The target was DNA-directed RNA polymerase subunit Rpo5 from Nitrosopumilus maritimus.

Target sequence: MATKKNQILVPDHIYVPKHEIISKTEAEEVLKKYNCKPTELPLIFVNDPAILGLGVKPGDMIKITRKSPTAGEGLYYRYVVEV

Starting antibody Fv, numbered sequentially along each chain: VH: QVQLVQSGAEVKKPGSSVKVSCKASGGNFVDYPMHWVRQAPGQGLEWMGGIDLVLARTDYNQRFKGRVTITADESTSTAYMELSSLRSEDTAVYYCARQDLSAKRGLYIDYWGQGTLVTVSS VL: DIVMTQTPLSLSVTPGQPASISCRSSQSLGSNKEFILLHWYLQKPGQSPQLLIYFGSNRASGVPDRFSGSGSGTDFTLKISRVEAEDVGVYYCMQQRHLSATFGQGTKLEIK

Backbone model:
């Protein structure tokens, strides 16, 4: 789980997004849904402080579930790369 | 098409605070980090900080040492930068700018607001 | 903190002649050609900055091919093969890791 850092201004709530490494099968479904290659997704570097402690490797895909009181639940995907 | 529209110019006294707004349209506000960059008259660009709502993360240039607070209101697609304890050397144009995360364009600032002049004078 | 140093700080060029701007970083910005964490921006007079080159050598959309970027590690170069009047402005290199970013001092390009 990513470490919570600095506040985000949300009127009544602070949400901590859930980060999870998704299976190869689920990752393939995501790529098909967006009709793209893995490197055409938003990227995140393997050493990003936000994902330290998840045990991620380059080539993994991270699903981020974020809830907000105004927008509801959002799913976001980041593809892990190495510099 | 992404557009970033900033609040208007301000004149402030030393010791006060300023809060500049940046309204985004034409894209998913939450998906892309927002950055603040300033430029004093005749000077270069200086990164102040950024916010990534997806990762619940903010980061600041240490040169401002806690005087800068960056926040966002996703219901209005608006980012804010507040600079406190203003000094005359804080007179500058303040830009908001969006970071593109797409693989084709990389991990860099791609879209800029029009800039907001903040003048700090007694 | 990563320090970005540009040379020269100003440049005066006859139209049609080449120009070259150097940028040096205090730390390596990567050796993976796909993700060289160095970008170039142009700020034309009275305008917001605009992206020219990303990841060291890739031209942004709409940027003419007379602009090219090269380099790796700590040494980077922006070249303009044939300077035109619309190229006047201040050129910045910039490194970015995660959220944190650092700009060089800028290089002002003028036409003789």
């Amino acid at each position: 789980m990513a470490t919570k850092k600095n506040q985000i201004l949300v009127p009544d709530h602070i949400y901590v997004p859930k980060h999870e490494i998704i299976s190869k099968t689920e990752a393939e479904e995501v790529l098909k849904k967006y009709n793209c290659k893995p490197t055409e997704l938003p990227l995140i570097f393997v050493n990003d402080p936000a994902i330290l402690g998840l045990g991620v490797k380059p080539g993994d895909m991270i699903k981020i579930t974020r809830k907000s009181p105004t927008a509801g639940e959002g799913l976001y995907y980041r593809y892990v790369v190495e510099v | 098409q992404v557009q970033l529209v900033q609040s208007g110019a301000e004149v402030k006294k030393p010791g006060s605070s300023v809060k500049v707004s940046c309204k985004a349209s034409g894209g998913n506000f939450v998906d892309y980090p927002m950055h603040w960059v300033r430029q004093a008259p005749g000077q270069g660009l200086e990164w102040m900080g950024g916010i990534d709502l997806v990762l619940a993360r903010t980061d600041y240039n240490q040169r401002f040492k806690g005087r800068v607070t960056i926040t966002a209101d996703e219901s209005t697609s608006t980012a804010y930068m507040e600079l406190s304890s203003l000094r005359s050397e804080d007179t500058a144009v303040y830009y908001c700018a969006r970071q593109d995360l797409s693989a084709k364009r990389g991990l860099y600032i791609d879209y800029w607001g029009q800039g907001t002049l903040v003048t700090v004078s007694s | 903190d990563i320090v970005m140093t540009q040379t020269p700080l100003s440049l005066s060029v006859t139209p049609g002649q080449p120009a070259s701007i150097s940028c040096r970083s205090s730390q390596s910005l990567g050796s993976n050609k796909e993700f060289i964490l160095l970008h170039w921006y142009l700020q034309k007079p009275g305008q917001s900055p605009q992206l020219l080159i990303y990841f060291g050598s890739n031209r942004a959309s709409g940027v003419p091919d007379r602009f090219s970027g090269s380099g790796s590690g700590t040494d980077f170069t922006l070249k303009i093969s044939r300077v035109e009047a619309e190229d006047v402005g201040v050129y910045y290199c910039m490194q970015q890791r995660h959220l944190s970013a650092t700009f060089g001092q800028g290089t002002k390009l003028e036409i003789k």

All structures and binding effects described here were predicted by computation, and none was measured.

The first round combined heavy-chain M34I+A103P with light-chain R97L, and predicted affinity stayed about level with that of the starting design, which remained the reference for comparison. In a shifted pose, heavy-chain P103 lay against target Y34 and L41, whereas alanine had met T39. Light-chain L97 reached target F45, where arginine had found no stable partner, but light-chain L37 left target V83. Heavy-chain position 34 made no lasting contact in either form.

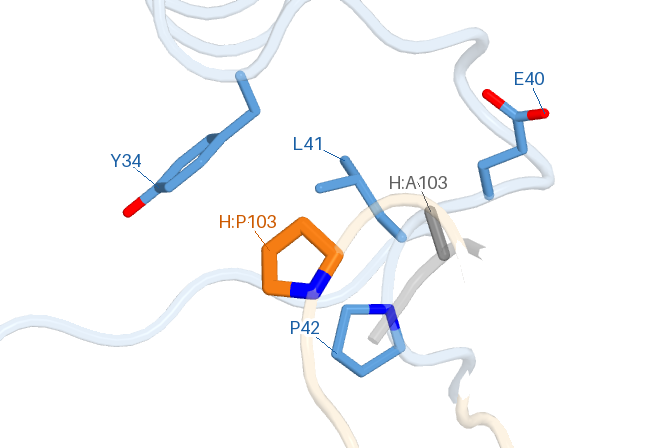
Heavy-chain A103P near target Y34, E40, L41 and P42, with the old binder superposed on the new pose, the old side chain gray, the new one orange and target residues blue. Each close-up shows one of several predicted models, with close polar atoms joined by dashes; the text follows the consensus of the predictions, so the two can differ.

Heavy-chain A56G+T58I+A103P, in round two, also scored about the same as the reference. Without its methyl group, heavy-chain position 56 only grazed target P17, and P103 only brushed target T39 and E40. The binder moved so that heavy-chain I58, I51 and L53 gathered around target I14, a nonpolar gain that may have offset the loosened packing.

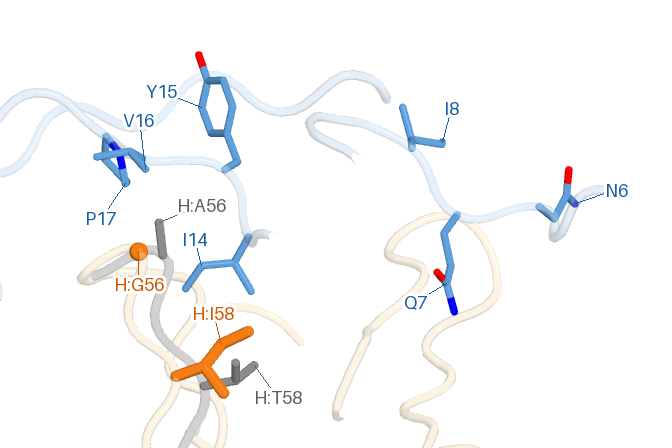
Heavy-chain A56G+T58I beside target Q7, I14, Y15 and P17.

Round three joined heavy-chain D31L+A56G to light-chain H98L and probably gave a poorer predicted binder. Heavy-chain L31 still rested on target Y76, but G56 withdrew from target P17, and light-chain L98 kept target F45 while giving up N47. The altered pose also cost heavy-chain E74 its hydrogen bond to target S68. Several small losses may have added up.

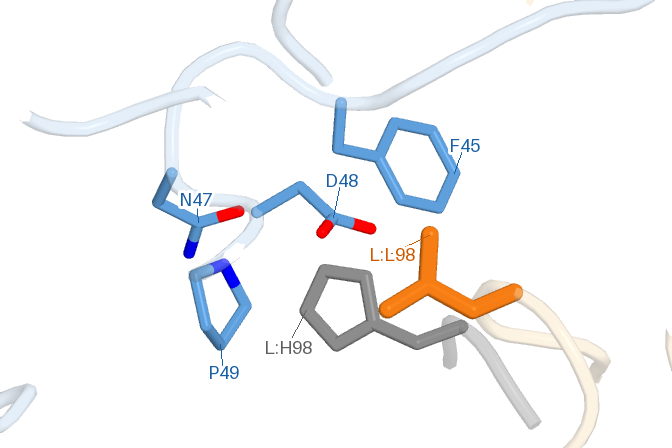
Light-chain H98L with target F45, N47, D48 and P49.

With heavy-chain L53W+R57K+A103H in round four, predicted affinity was essentially unchanged. Heavy-chain position 53 exchanged a backbone hydrogen bond to target R66 for packing against I8. Heavy-chain K57 bonded through its backbone to target N6, in place of arginine's salt bridge with D48, and heavy-chain H103 had no stable partner. New contacts near the target's N-terminus apparently compensated as the pose moved.

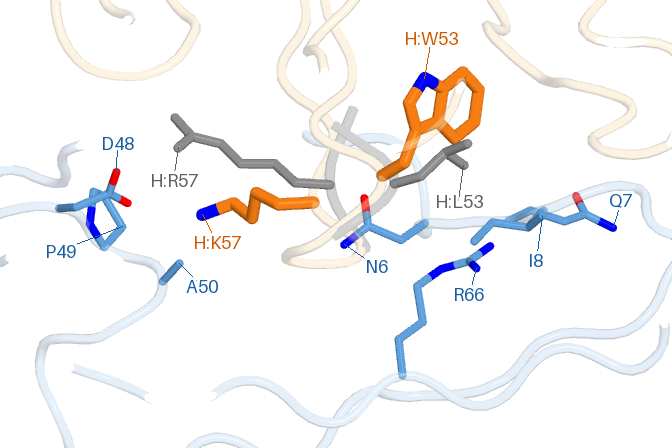
Heavy-chain L53W+R57K among target N6, I8, D48 and R66.

The fifth round, heavy-chain L53Y+V54I+A56W, scored roughly level, leaving the starting design as the reference. Where alanine had touched only target P17, the tryptophan also spread over I8, L9 and P11 and formed hydrogen bonds to the target backbone. Heavy-chain Y53 kept the backbone bond to target R66, and I54 stayed on target I64 and Y76. However, heavy-chain D31 left target Y76 and light-chain H98 left target F45, so the broad new patch may merely have replaced packing lost elsewhere.

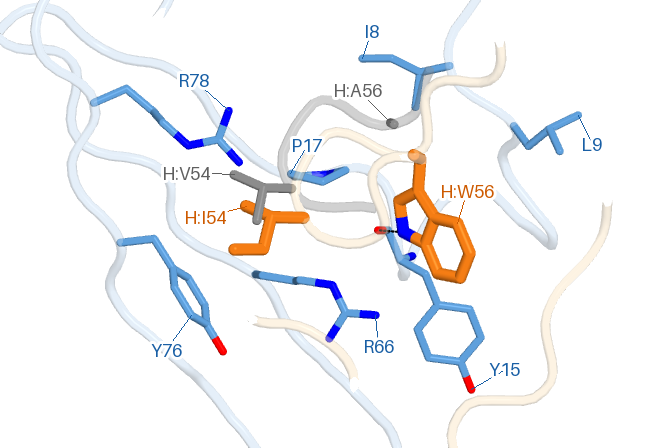
Heavy-chain V54I+A56W with target I8, L9, Y15, P17 and Y76.

Round six paired heavy-chain L107N with light-chain R97L+H98L, and predicted affinity rose slightly. Heavy-chain L107 had leaned on target F45; asparagine instead lay against P42 and L43 and hydrogen-bonded to the L43 backbone. Both new light-chain leucines covered target F45, with L98 exchanging histidine's contact with target N47 for I44. This suggested a useful division of labor, with an amide serving the exposed backbone and aliphatic groups covering the aromatic ring. The variant became the reference, carrying all three replacements forward.

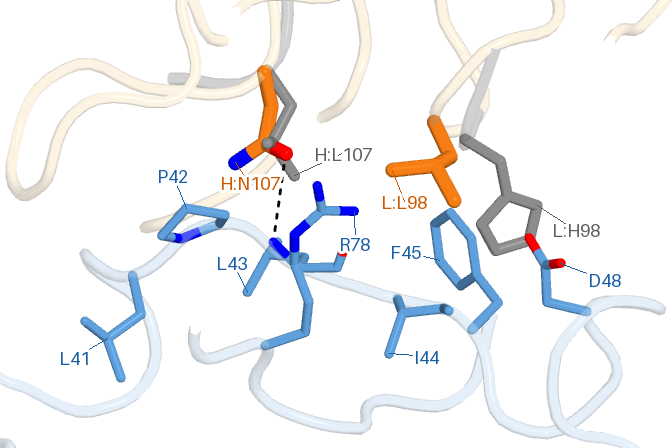
Light-chain H98L and heavy-chain L107N along target P42, L43, I44 and F45, with the old binder superposed on the new pose.

Predicted affinity fell in round seven, which tested heavy-chain N107F with light-chain E34K+L98Y. Phenylalanine moved to target F45 and had no side-chain group able to bond to the L43 backbone. The charge reversal at light-chain position 34 removed a salt bridge with target K37 and a hydrogen bond to T39. Light-chain Y98 gained hydrogen bonds to target N47 in the shifted pose, but abandoned I44 and F45. Any of these losses could have contributed.

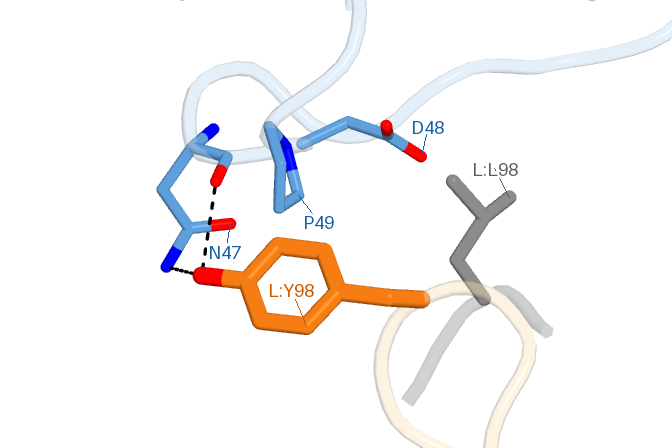
Light-chain L98Y near target N47, D48 and P49, with the old binder overlaid on the new pose.

Heavy-chain V30I+A56G+N107F, in round eight, scored below the reference. Heavy-chain I30 met target R66 as valine had, while G56 eased away from target P17. The phenylalanine covered target L43 and F45, again without the backbone hydrogen bond, and the changed pose broke the salt bridge from heavy-chain R57 to target D48. Nonpolar packing seemed an inadequate substitute for these polar links.

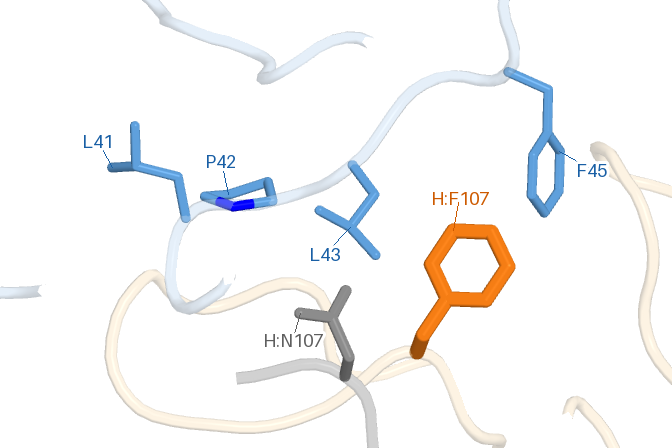
Heavy-chain N107F beside target L41, P42, L43 and F45.

In round nine, heavy-chain A56G+L101W+N107R produced a poorer predicted binder. Heavy-chain W101 stayed on target P42, and the long R107 side chain hydrogen-bonded to the backbone of target T39, E40 and L41 instead of L43. Heavy-chain G56 only skimmed target P17, and as the binder moved, heavy-chain L55 and A103 lost target I44 and Y34, respectively. The new bonds may not have repaid those losses and the cost of immobilizing a flexible arginine.

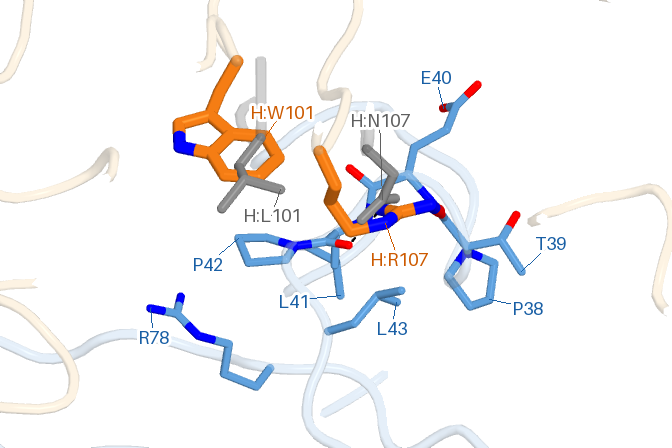
Heavy-chain L101W+N107R along target T39, E40, L41, P42 and L43.

Round ten introduced heavy-chain V30Y+D52W+L101Y, and predicted affinity decreased sharply. No reliable pose emerged, so new contacts could not be assigned. The original residues had touched target R66, R78 and P42, respectively. Tryptophan could not reproduce aspartate's salt bridge to target R78, and three bulky rings may have crowded the interface, although both explanations remained conjecture.

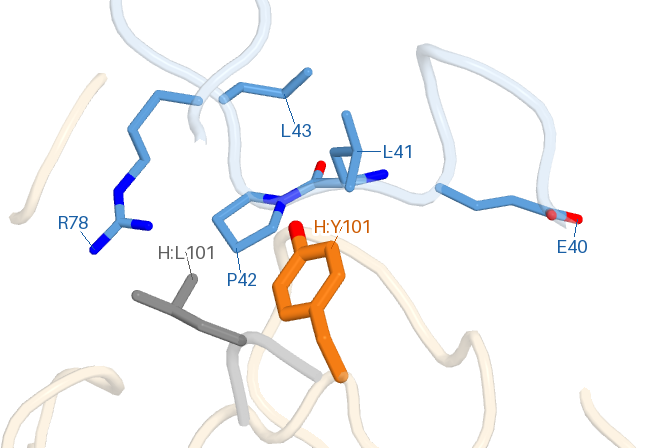
Heavy-chain L101Y with target E40, L41, P42, L43 and R78.

Heavy-chain P33A+A56G+A103P followed in round eleven and scored far above the reference. In a new pose, heavy-chain P103 extended alanine's contact with target Y34 to L75, Y76 and Y77. Heavy-chain N107 added target L41 and light-chain F55 reached target E40, although heavy-chain V30, V54 and L55 each lost some packing. Neither heavy-chain A33 nor G56 held a stable contact.

A56G+A103P had brought no gain in round two, alongside T58I. Removing the proline at heavy-chain position 33 may have let the loops settle differently, or the round-six replacements may have supplied the necessary setting. The variant became the reference with all three replacements retained.

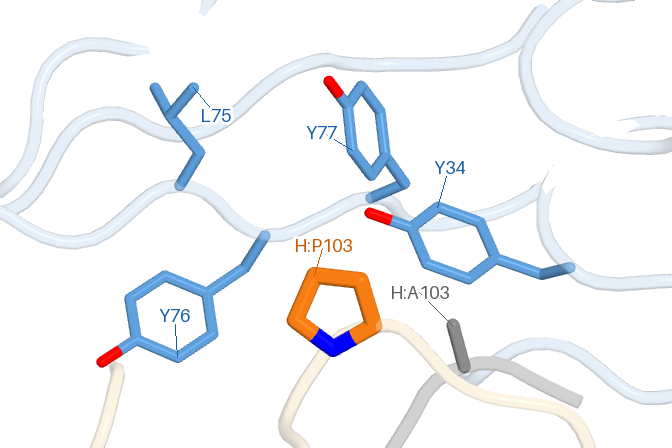
Heavy-chain A103P near target Y34, L75, Y76 and Y77, with the old binder superposed on the new pose.

Round twelve combined heavy-chain P103L+R105H with light-chain L29M, and predicted affinity increased. Heavy-chain L103 kept target Y34 but turned from L75, Y76 and Y77 toward L41 and P42, a nonpolar patch suited to a branched aliphatic side chain. With the shift, heavy-chain N107 gained a hydrogen bond to the target E40 backbone. Heavy-chain H105 gave up arginine's contact with target C36 and salt bridge with E40, while light-chain M29 had no lasting contact. The new packing and backbone bond plausibly outweighed the lost ion pair, and this variant became the reference.

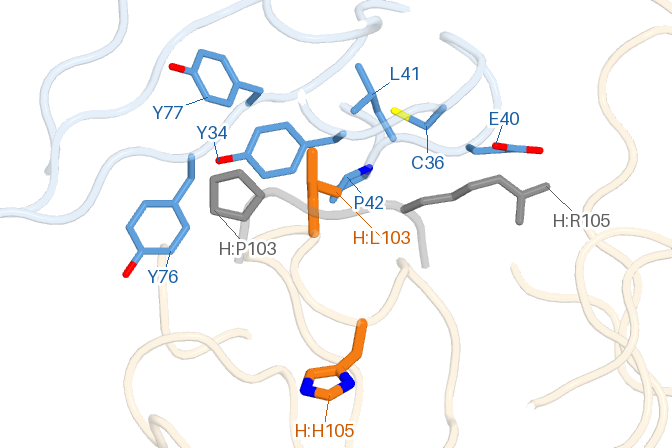
Heavy-chain P103L+R105H among target Y34, C36, E40, L41 and P42.

Heavy-chain D52E+L101P with light-chain N32S, in round thirteen, was expected to be a much weaker binder. Heavy-chain E52 still paired with target R78 and P101 still met target P42, while light-chain S32 made only glancing contact with target T39. The losses lay nearby: heavy-chain L55 left target I64 and R78, and heavy-chain L103 left target P42. A longer acid or a more constrained loop may have displaced these neighbors.

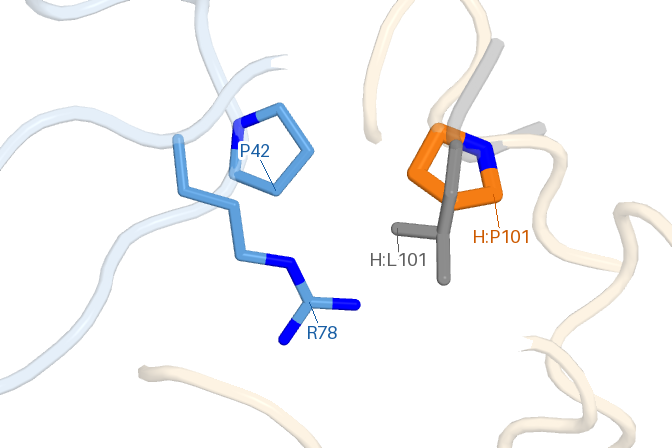
Heavy-chain L101P beside target P42 and R78.

In round fourteen, heavy-chain L53P with light-chain E34G+L98Q scored far below the reference. Heavy-chain P53 preserved the backbone bond to target R66, but V54 lost its own, and heavy-chain L103 slipped off target L41 as the pose changed. Light-chain G34 gave up only a marginal contact with target T39. Light-chain Q98 moved from target L43 toward I44 and hydrogen-bonded to D48 and the F45 backbone. Those bonds may not have repaid the cost of stripping water from an amide, though the other replacements could equally have been responsible.

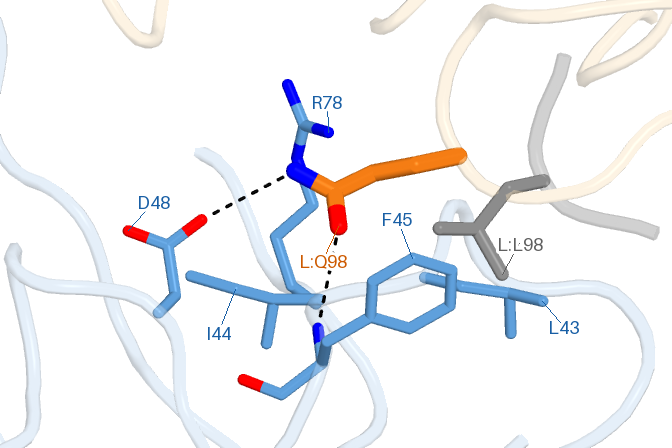
Light-chain L98Q with target L43, I44, F45 and D48.

Round fifteen tested heavy-chain D31R+D52E+L103P, and predicted affinity fell steeply. Heavy-chain R31 lay on target Y76 without aspartate's hydrogen bond, and P103 retained target Y34 and L41 but not P42. Heavy-chain E52 again kept its salt bridge, yet the shifted pose brought heavy-chain R57 near the likewise positive target R78. Heavy-chain N107 also lost its bond to the target E40 backbone. Repulsion and lost hydrogen bonds together offered a plausible explanation.

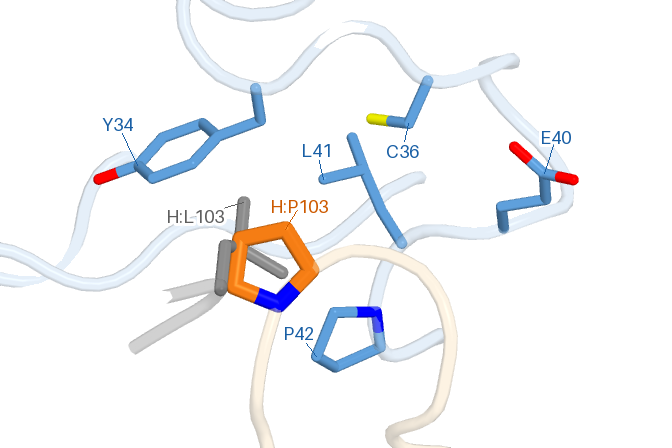
Heavy-chain L103P near target Y34, L41 and P42.

The round-twelve variant was the best of the series and a far better predicted binder than the start, with a confidently modelled interface. It carried heavy-chain P33A+A56G+A103L+R105H+L107N and light-chain L29M+R97L+H98L.

Final sequence: VH: QVQLVQSGAEVKKPGSSVKVSCKASGGNFVDYAMHWVRQAPGQGLEWMGGIDLVLGRTDYNQRFKGRVTITADESTSTAYMELSSLRSEDTAVYYCARQDLSLKHGNYIDYWGQGTLVTVSS VL: DIVMTQTPLSLSVTPGQPASISCRSSQSMGSNKEFILLHWYLQKPGQSPQLLIYFGSNRASGVPDRFSGSGSGTDFTLKISRVEAEDVGVYYCMQQLLLSATFGQGTKLEIK

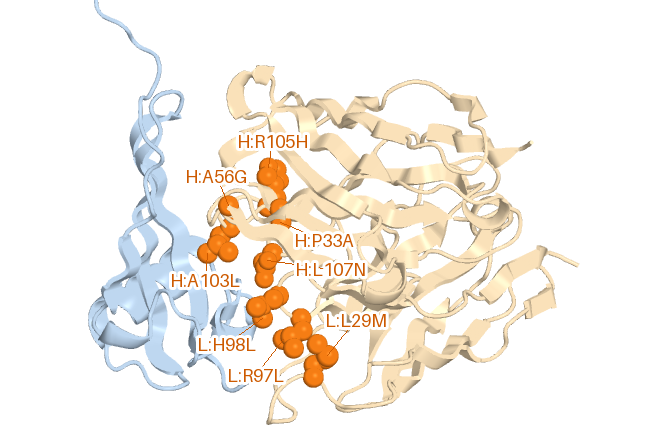
The whole final complex, with the target pale blue, the binder pale orange and side chains that differ from the start shown as orange spheres.

Taken together, the predictions favored nonpolar cover for target Y34, L41, P42, L43 and F45. Leucines at heavy-chain positions 101 and 103 and light-chain positions 97 and 98 supplied it, while light-chain F35 lay across target L43, Y79 and V81. Within that cover they favored a small amide, heavy-chain N107, bonded to the backbone of target E40 and L41. Polar partners held the adjoining surface: heavy-chain D52, R57 and E74 formed salt bridges with target R78, D48 and R66, respectively, and heavy-chain D31 hydrogen-bonded to target Y76. The backbone of heavy-chain L53 and V54 engaged target R66, and heavy-chain L55 rested on target I64 and R78.

The predictions disfavored variants with glutamate or tryptophan at heavy-chain position 52, an aromatic residue or proline at 101, or phenylalanine or arginine at 107, as well as those with tyrosine or glutamine at light-chain position 98. Because replacements always came in groups, these preferences were inferred from combinations. Extra reach toward the target's N-terminus brought no clear predicted gain, and the favored designs instead matched moderately sized side chains to the nonpolar patch and the exposed backbone beside it.